Researcher: How does a small protein grip a surface where exposed aromatic rings lie among charged side chains and backbone groups that need hydrogen bonds? The target is an Actinomycetes protein of peptidase inhibitor family I36, and the binder is a 91-residue minibinder.

Target sequence: MSWKKRTAGTASVMLLAAGGMMVTAPPAAADGPCPANRVCVYDATSFGGNRIASGSTNSCFFPQDFTFGTIVSYDNNLSVDAKVWHYYADVGVYKVARTLVGGGFSSNIGVPNLGAAYGDLVCMGNARP

Starting binder: MRIRIKVEPIEPPELPDRPVVPRHGPQIIEFPGTPEEPLEFLKSVLRRMHERLIEELKARGLPPDRVKVSIETEDGRLTLTPDGSFVFEER

Co-folded model of the target and the binder:
Amino acid sequence: MSWKKRTAGTASVMLLAAGGMMVTAPPAAADGPCPANRVCVYDATSFGGNRIASGSTNSCFFPQDFTFGTIVSYDNNLSVDAKVWHYYADVGVYKVARTLVGGGFSSNIGVPNLGAAYGDLVCMGNARP
Amino acid sequence: MRIRIKVEPIEPPELPDRPVVPRHGPQIIEFPGTPEEPLEFLKSVLRRMHERLIEELKARGLPPDRVKVSIETEDGRLTLTPDGSFVFEER
């Protein structure tokens, strides 16, 4: 309960963030780069918007539990892959919609509605739905 | 804000020896700032996780009242008990 109540409505925007697709490292996001030993998913391009960072290598999380939007960019600093599974409720099966490769990143994944459906999940390592 | 999410049985289960292995294993979730209403945001997260975990336990044939979900922050631990009440424990 010790978080001080805050009335600030907007996070500061870092004007120095690089917006290009320079290949050696992703640009720093407004809240800093994806930490080591984390996979980070973002709901905007170029590592922007809201971020979920996970350090687990054998578990899953559901983006909708955090009111997260579509996974639009990612930066995976884990040594294991993270797979985004889509749940097809009409047939009751899960299929991998995108693999977020260990050590990889993308400033714009390009998969519509990735991770946005109820039941969709991100699973690290050998974890499965 | 950094959040660690744990799923724990409330008491040692009298269920089969097979462990409850929820898909929500330990997570470190980070946000780029502090939400305007941080406690209410955390409560909403806990409610959604708990509802999903209840459905998962029911699907496995396990009693849904055997687990609680908690979030640990630098200020303490917020827990949602199976009866829907919240408990906060300061560090």

Modeller: Every structure and binding outcome here rests on computation, not measurement. Each variant is compared with the baseline, meaning the best design so far, and substitutions are always in the binder.

Researcher: Tell me whether Q27Y with E36L affects binding.

Modeller: It seems to: predicted binding weakens, so neither is kept. In strand 2, Q27 hydrogen-bonds to the target's S54 and C60 backbone while resting against its F61. Tyrosine touches target F61 and F66 but makes neither bond, which may explain the decline. Loop position 36 has no lasting contact either way, though its effect isn't separated out.

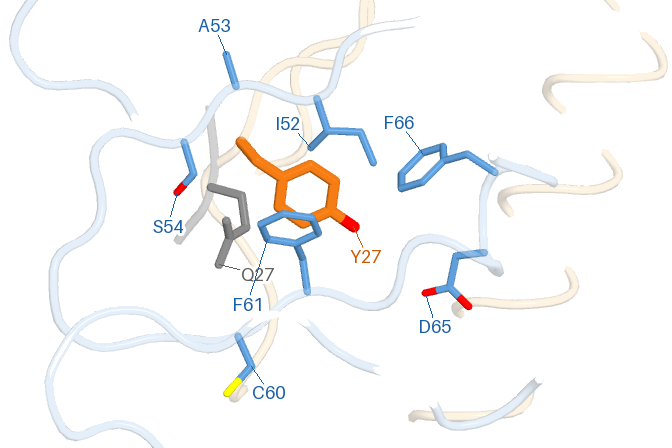
Q27Y near target S54, C60, F61 and F66, with the old side chain gray, the new one orange and target residues blue. Each close-up shows one of several predicted models, with close polar atoms joined by dashes; the text goes by what most predictions agree on, which may be fewer bonds.

Researcher: With F41S, is binding tightened or loosened?

Modeller: Greatly loosened, by the look of the prediction, and the baseline stands. F41, in helix 1, only grazes target F66 and T67, yet the serine variant has no reliable docked position. Such light contact hardly explains that; perhaps the ring also supports the binder's fold.

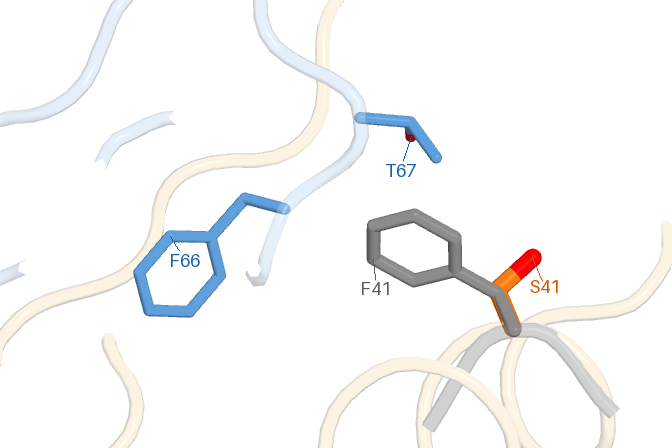
F41S overlaid on the baseline pose, beside target F66 and T67.

Researcher: If we introduce R2E, R48N and F88K, should we expect improvement?

Modeller: No, expect no meaningful change, so they aren't adopted. R2E removes a strand 1 positive charge near target R38. In helix 1, N48 still touches target D65 and adds a hydrogen bond to its backbone, while K88 in strand 5 reaches target W3. However, binder R23 loses its backbone bond to target C60, so gains and losses may cancel.

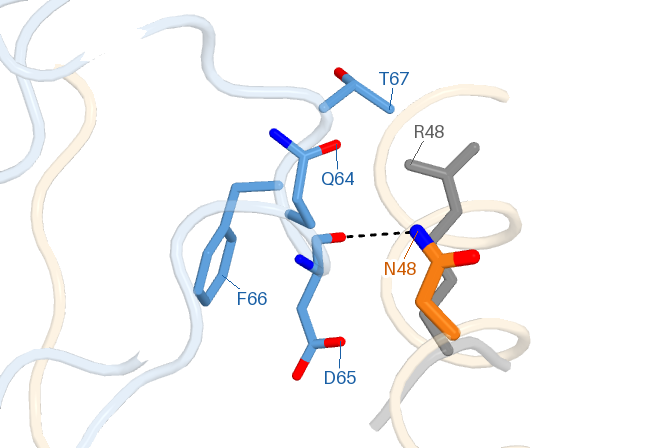
R48N beside target Q64, D65, F66 and T67.

Researcher: Does Q27K with F41V leave binding unchanged?

Modeller: No, predicted binding falls sharply, and both are dropped. No dependable complex emerges. Lysine cannot both donate and accept hydrogen bonds as glutamine does, and valine is much smaller than the ring it replaces. Either could be responsible.

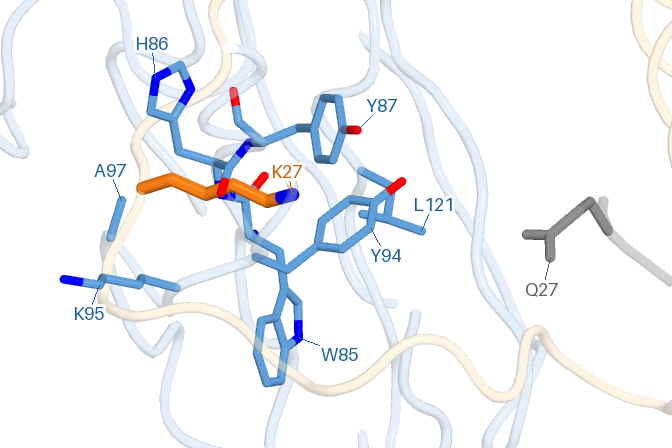
Q27K overlaid on the baseline pose, with target residues including Y87, Y94 and L121.

Researcher: Is binding diminished in the I28E, P38E, V45I variant?

Modeller: Yes, heavily in the prediction, so the baseline holds. Originally, I28 in strand 2 brushes target R38 and A53 through G55. In helix 1, V45 rests on target F66 and P38 has no stable contact. The variant can't be placed with confidence, so lost hydrophobic packing at 28 and crowding at 45 are only guesses.

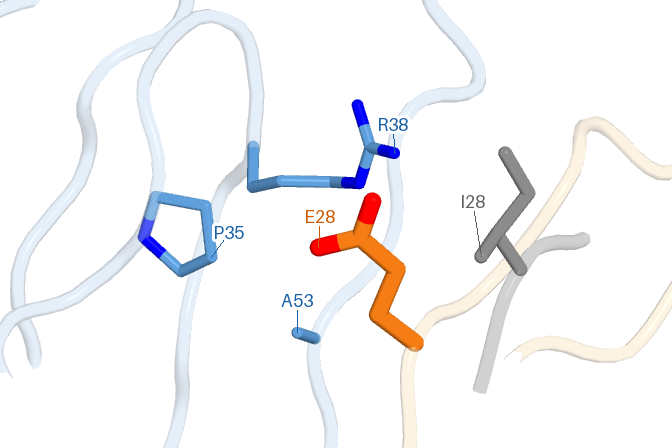
I28E overlaid on the baseline pose, near target P35, R38 and A53.

Researcher: Tell me whether H24F affects binding.

Modeller: It doesn't appear to in the model, and histidine stays. Either ring at this loop position leans on target F62, suggesting that extra hydrophobicity buys little. Elsewhere, binder R52 gains a bond to the target's Y118 backbone, while binder I5 loses touch with target F66.

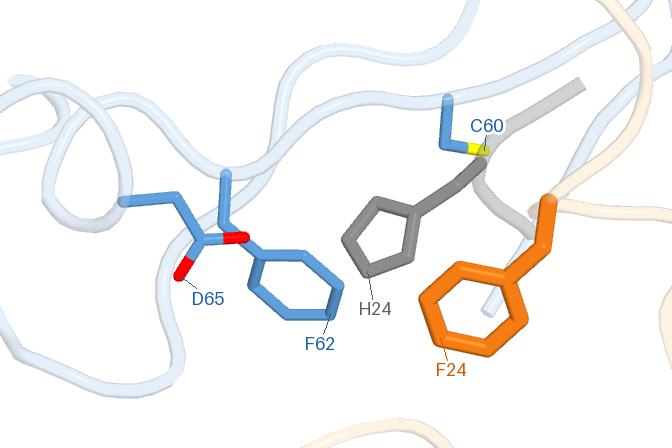
H24F beside target C60, F62 and D65.

Researcher: With M1E, I29V and L39F, is binding tighter or looser?

Modeller: Predicted to be far looser, with no trustworthy pose, so none survives. Of the original residues, only I29 in strand 2 steadily contacts the target, at I52 and F66. Valine may underfill that space, but the substitutions in strand 1 and helix 1 could instead disturb the fold.

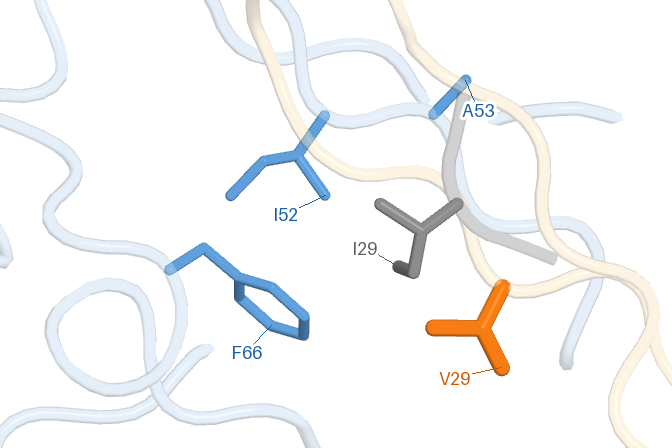
I29V overlaid on the baseline pose, near target I52, A53 and F66.

Researcher: Should we expect I28P with I29M to improve the binder?

Modeller: No, expect a steep decline; the baseline is unchanged. The model finds no convincing placement. Proline removes a backbone NH and tends to disrupt strands, while methionine puts a more flexible chain where isoleucine meets target I52 and F66. Either might unsettle strand 2.

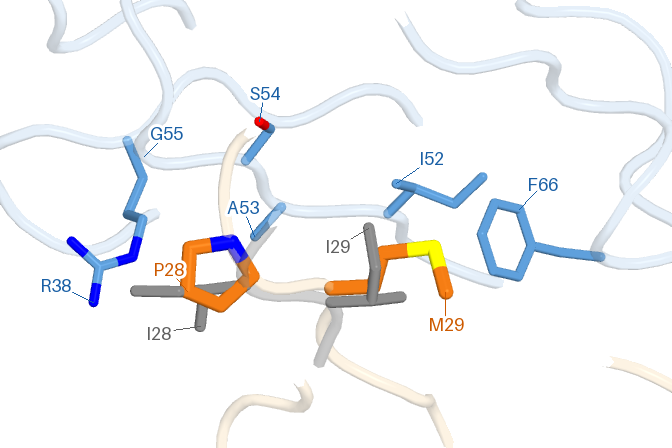
I28P and I29M overlaid on the baseline pose, near target R38, I52, A53 and F66.

Researcher: Do G25E, R48E and R52E leave binding unchanged?

Modeller: No, computed binding drops a long way, with no reliable complex, and all are discarded. Both helix 1 arginines meet target D65, with R52 forming a salt bridge and also touching target F62 and Y118. Glutamates would plausibly repel that aspartate. Loop residue G25, skimming target S59 and C60, may also lack room for a side chain.

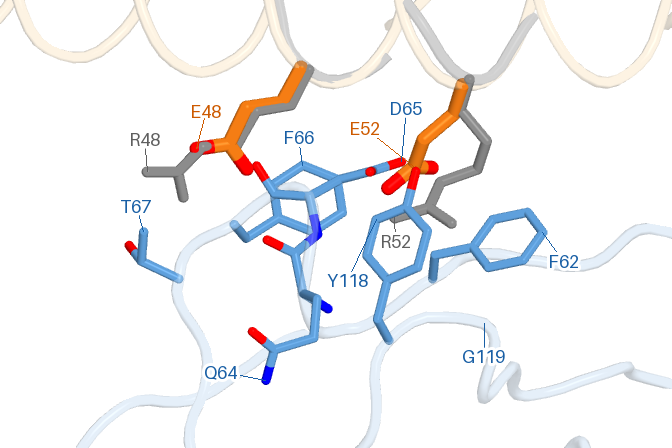
R48E and R52E overlaid on the baseline pose, near target F62, D65 and Y118.

Researcher: Is binding diminished in the P32E variant?

Modeller: No, it is predicted to be greatly enhanced, and this becomes the baseline. P32, in strand 2, rests against target D31. Glutamate instead forms both a salt bridge and a backbone-to-backbone hydrogen bond with target R51. It supplies a negative charge and a backbone NH, both absent from proline, which probably suits pairing with that target strand. The pose shifts too, bringing binder F31 against target N50.

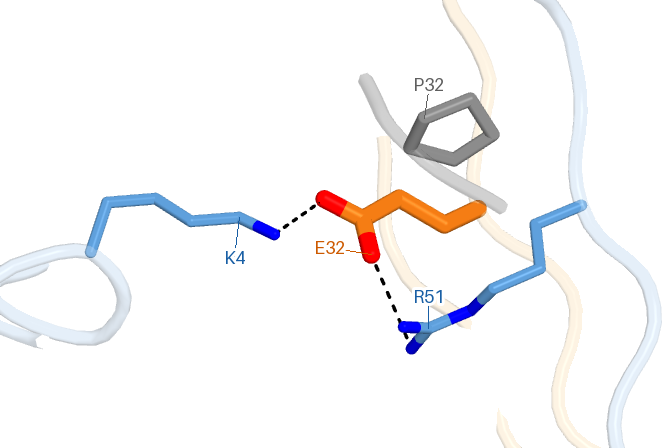
P32E near target K4 and R51, with the old binder overlaid on the new pose.

Researcher: Tell me whether P22M affects binding.

Modeller: Apparently not: predicted binding is about the same, so proline remains. The pose moves, but neither residue at this loop position holds a contact with the target.

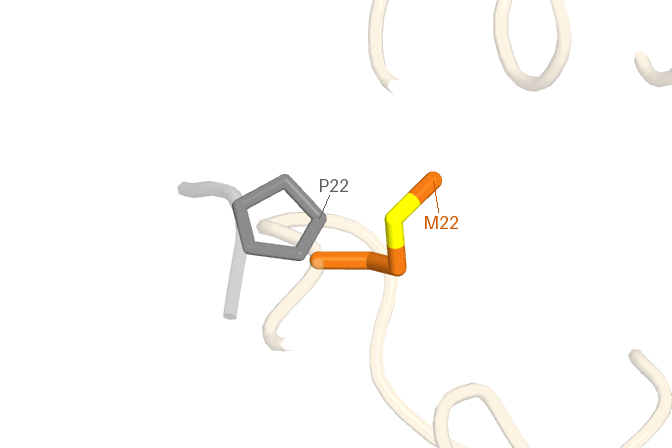
P22M, with no target residue near enough to draw.

Researcher: With H24N and S85R, is binding tightened or loosened?

Modeller: Tightened, according to the prediction, and both join the baseline. H24 by now only brushes target S59 and C60, whereas N24 settles against target F62 in a shifted pose. Position 85, in strand 5, has no persistent contact before or after. The loop contact may help, but neither substitution is tested alone.

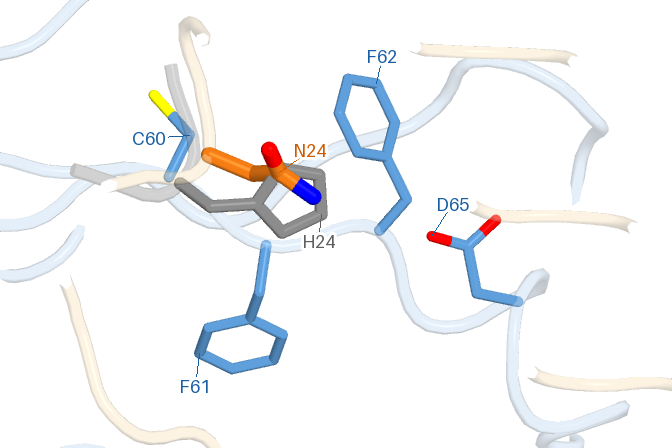
H24N near target C60, F61, F62 and D65, with the old binder overlaid on the new pose.

Researcher: If we introduce R4E, K6L and E8L, should the binder improve?

Modeller: Yes, improvement is expected, and all three carry forward. R4, in strand 1, gives up its contact with target L15, and none of the new residues in that strand or the following loop steadily touches the target. The pose shifts and binder E30 meets target A53, but the contacts don't really explain the gain.

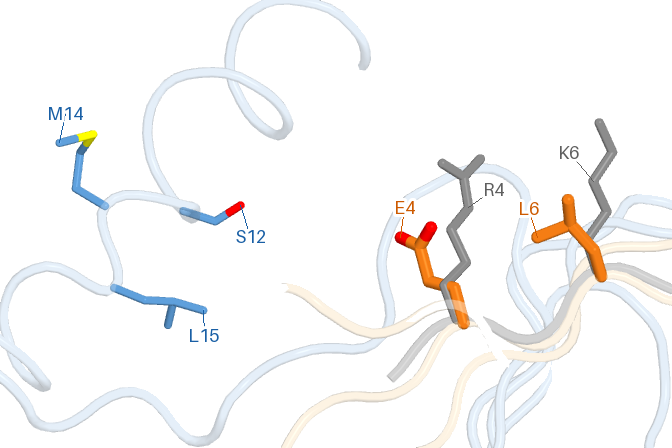
R4E and K6L near target S12, M14 and L15.

Researcher: Do E30Y, R48H and R52K leave binding unchanged?

Modeller: No, predicted binding goes up, making this the baseline. In strand 2, Y30 trades a salt bridge to target R38 for a hydrogen bond, keeping the packing and the backbone bond to target A53. H48 bonds to the backbones of target Q64 and D65, where arginine bonds only to the former. K52 preserves the salt bridge to target D65 and the aromatic contacts, exchanging a bond to the target's Y118 backbone for one to its Q64. The credit belongs to the set.

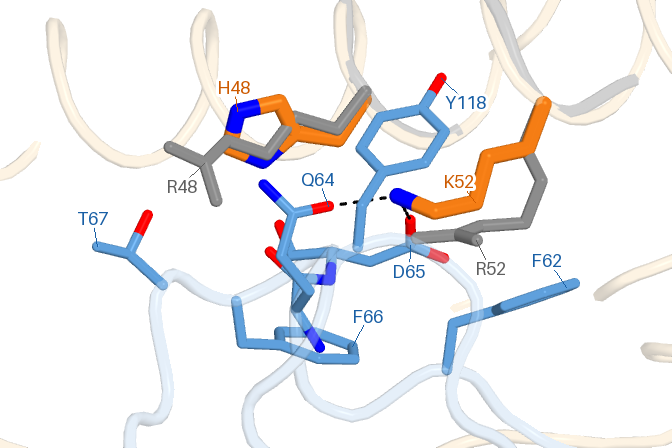
R48H and R52K near target F62, Q64, D65 and Y118, with the old binder overlaid on the new pose.

Researcher: Is binding diminished in the L6R, S44R, H48R variant?

Modeller: Yes, modelled binding is diminished, so the baseline stays. R6 merely grazes target L15. Both new helix 1 arginines hydrogen-bond to target T67, but position 48 loses its bond to the target's D65 backbone. As the pose shifts, binder R23, K52 and E55 lose bonds to target Y94, Q64 and Y118, respectively. Those losses may outweigh the additions.

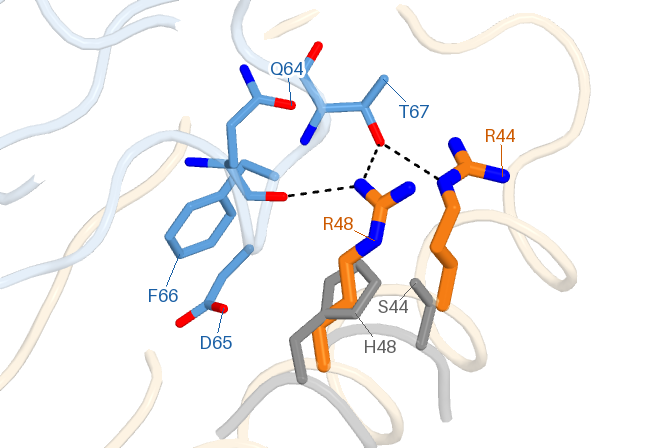
S44R and H48R beside target Q64, D65, F66 and T67.

Researcher: Tell me whether E4R, Y30E and E32R affect binding.

Modeller: They seem to: predicted binding weakens greatly, and they are left out. R32 keeps the backbone bond to target R51 but replaces the salt bridge with like charges, and R4 puts another positive charge near target R38. E30 retains only the backbone bond to target A53, while binder R23 loses its bonds to target C60 and Y94. Repulsion is a likely contributor, though no substitution is isolated.

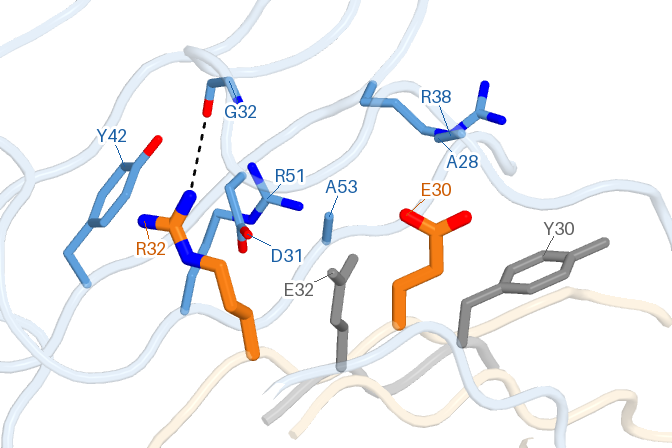
Y30E and E32R near target G32, R38, R51 and A53.

Researcher: Which design is best overall?

Modeller: The one carrying R4E, K6L, E8L, H24N, E30Y, P32E, R48H, R52K and S85R. It is predicted to bind far better than the start, with a confidently modelled interface.

Final binder: MRIEILVLPIEPPELPDRPVVPRNGPQIIYFEGTPEEPLEFLKSVLRHMHEKLIEELKARGLPPDRVKVSIETEDGRLTLTPDGRFVFEER

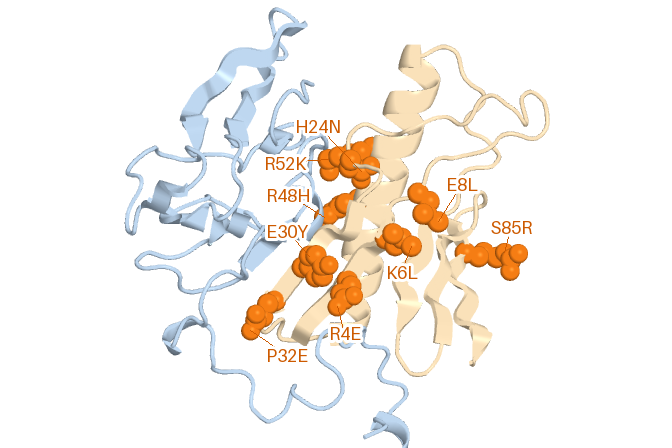
The final complex, with the target pale blue, the binder pale orange and side chains that differ from the start as orange spheres.

Researcher: What does this target want from a binder?

Modeller: The predictions favor a strand that pairs with the target's R51 and A53 backbone through binder positions 32 and 30. Glutamate at 32 has the clearest support, and tyrosine at 30 fits beside target R38. Nearby, binder Q27 bonds to target S54 and C60, and binder R23 to target C60 and Y94. The binder's hydrophobic I5, I29, F31, F41 and V45 gather around target F66. Facing target Q64 and D65, the favored helix offers a hydrogen-bonding residue at 48 and a positive charge at 52.

The predictions argue against serine at 41 and proline at 32. Less certainly, since these substitutions come in groups, they also discourage replacing Q27, altering the isoleucines at 28 and 29, putting acids opposite target D65, and putting positive charges near target R38 and R51.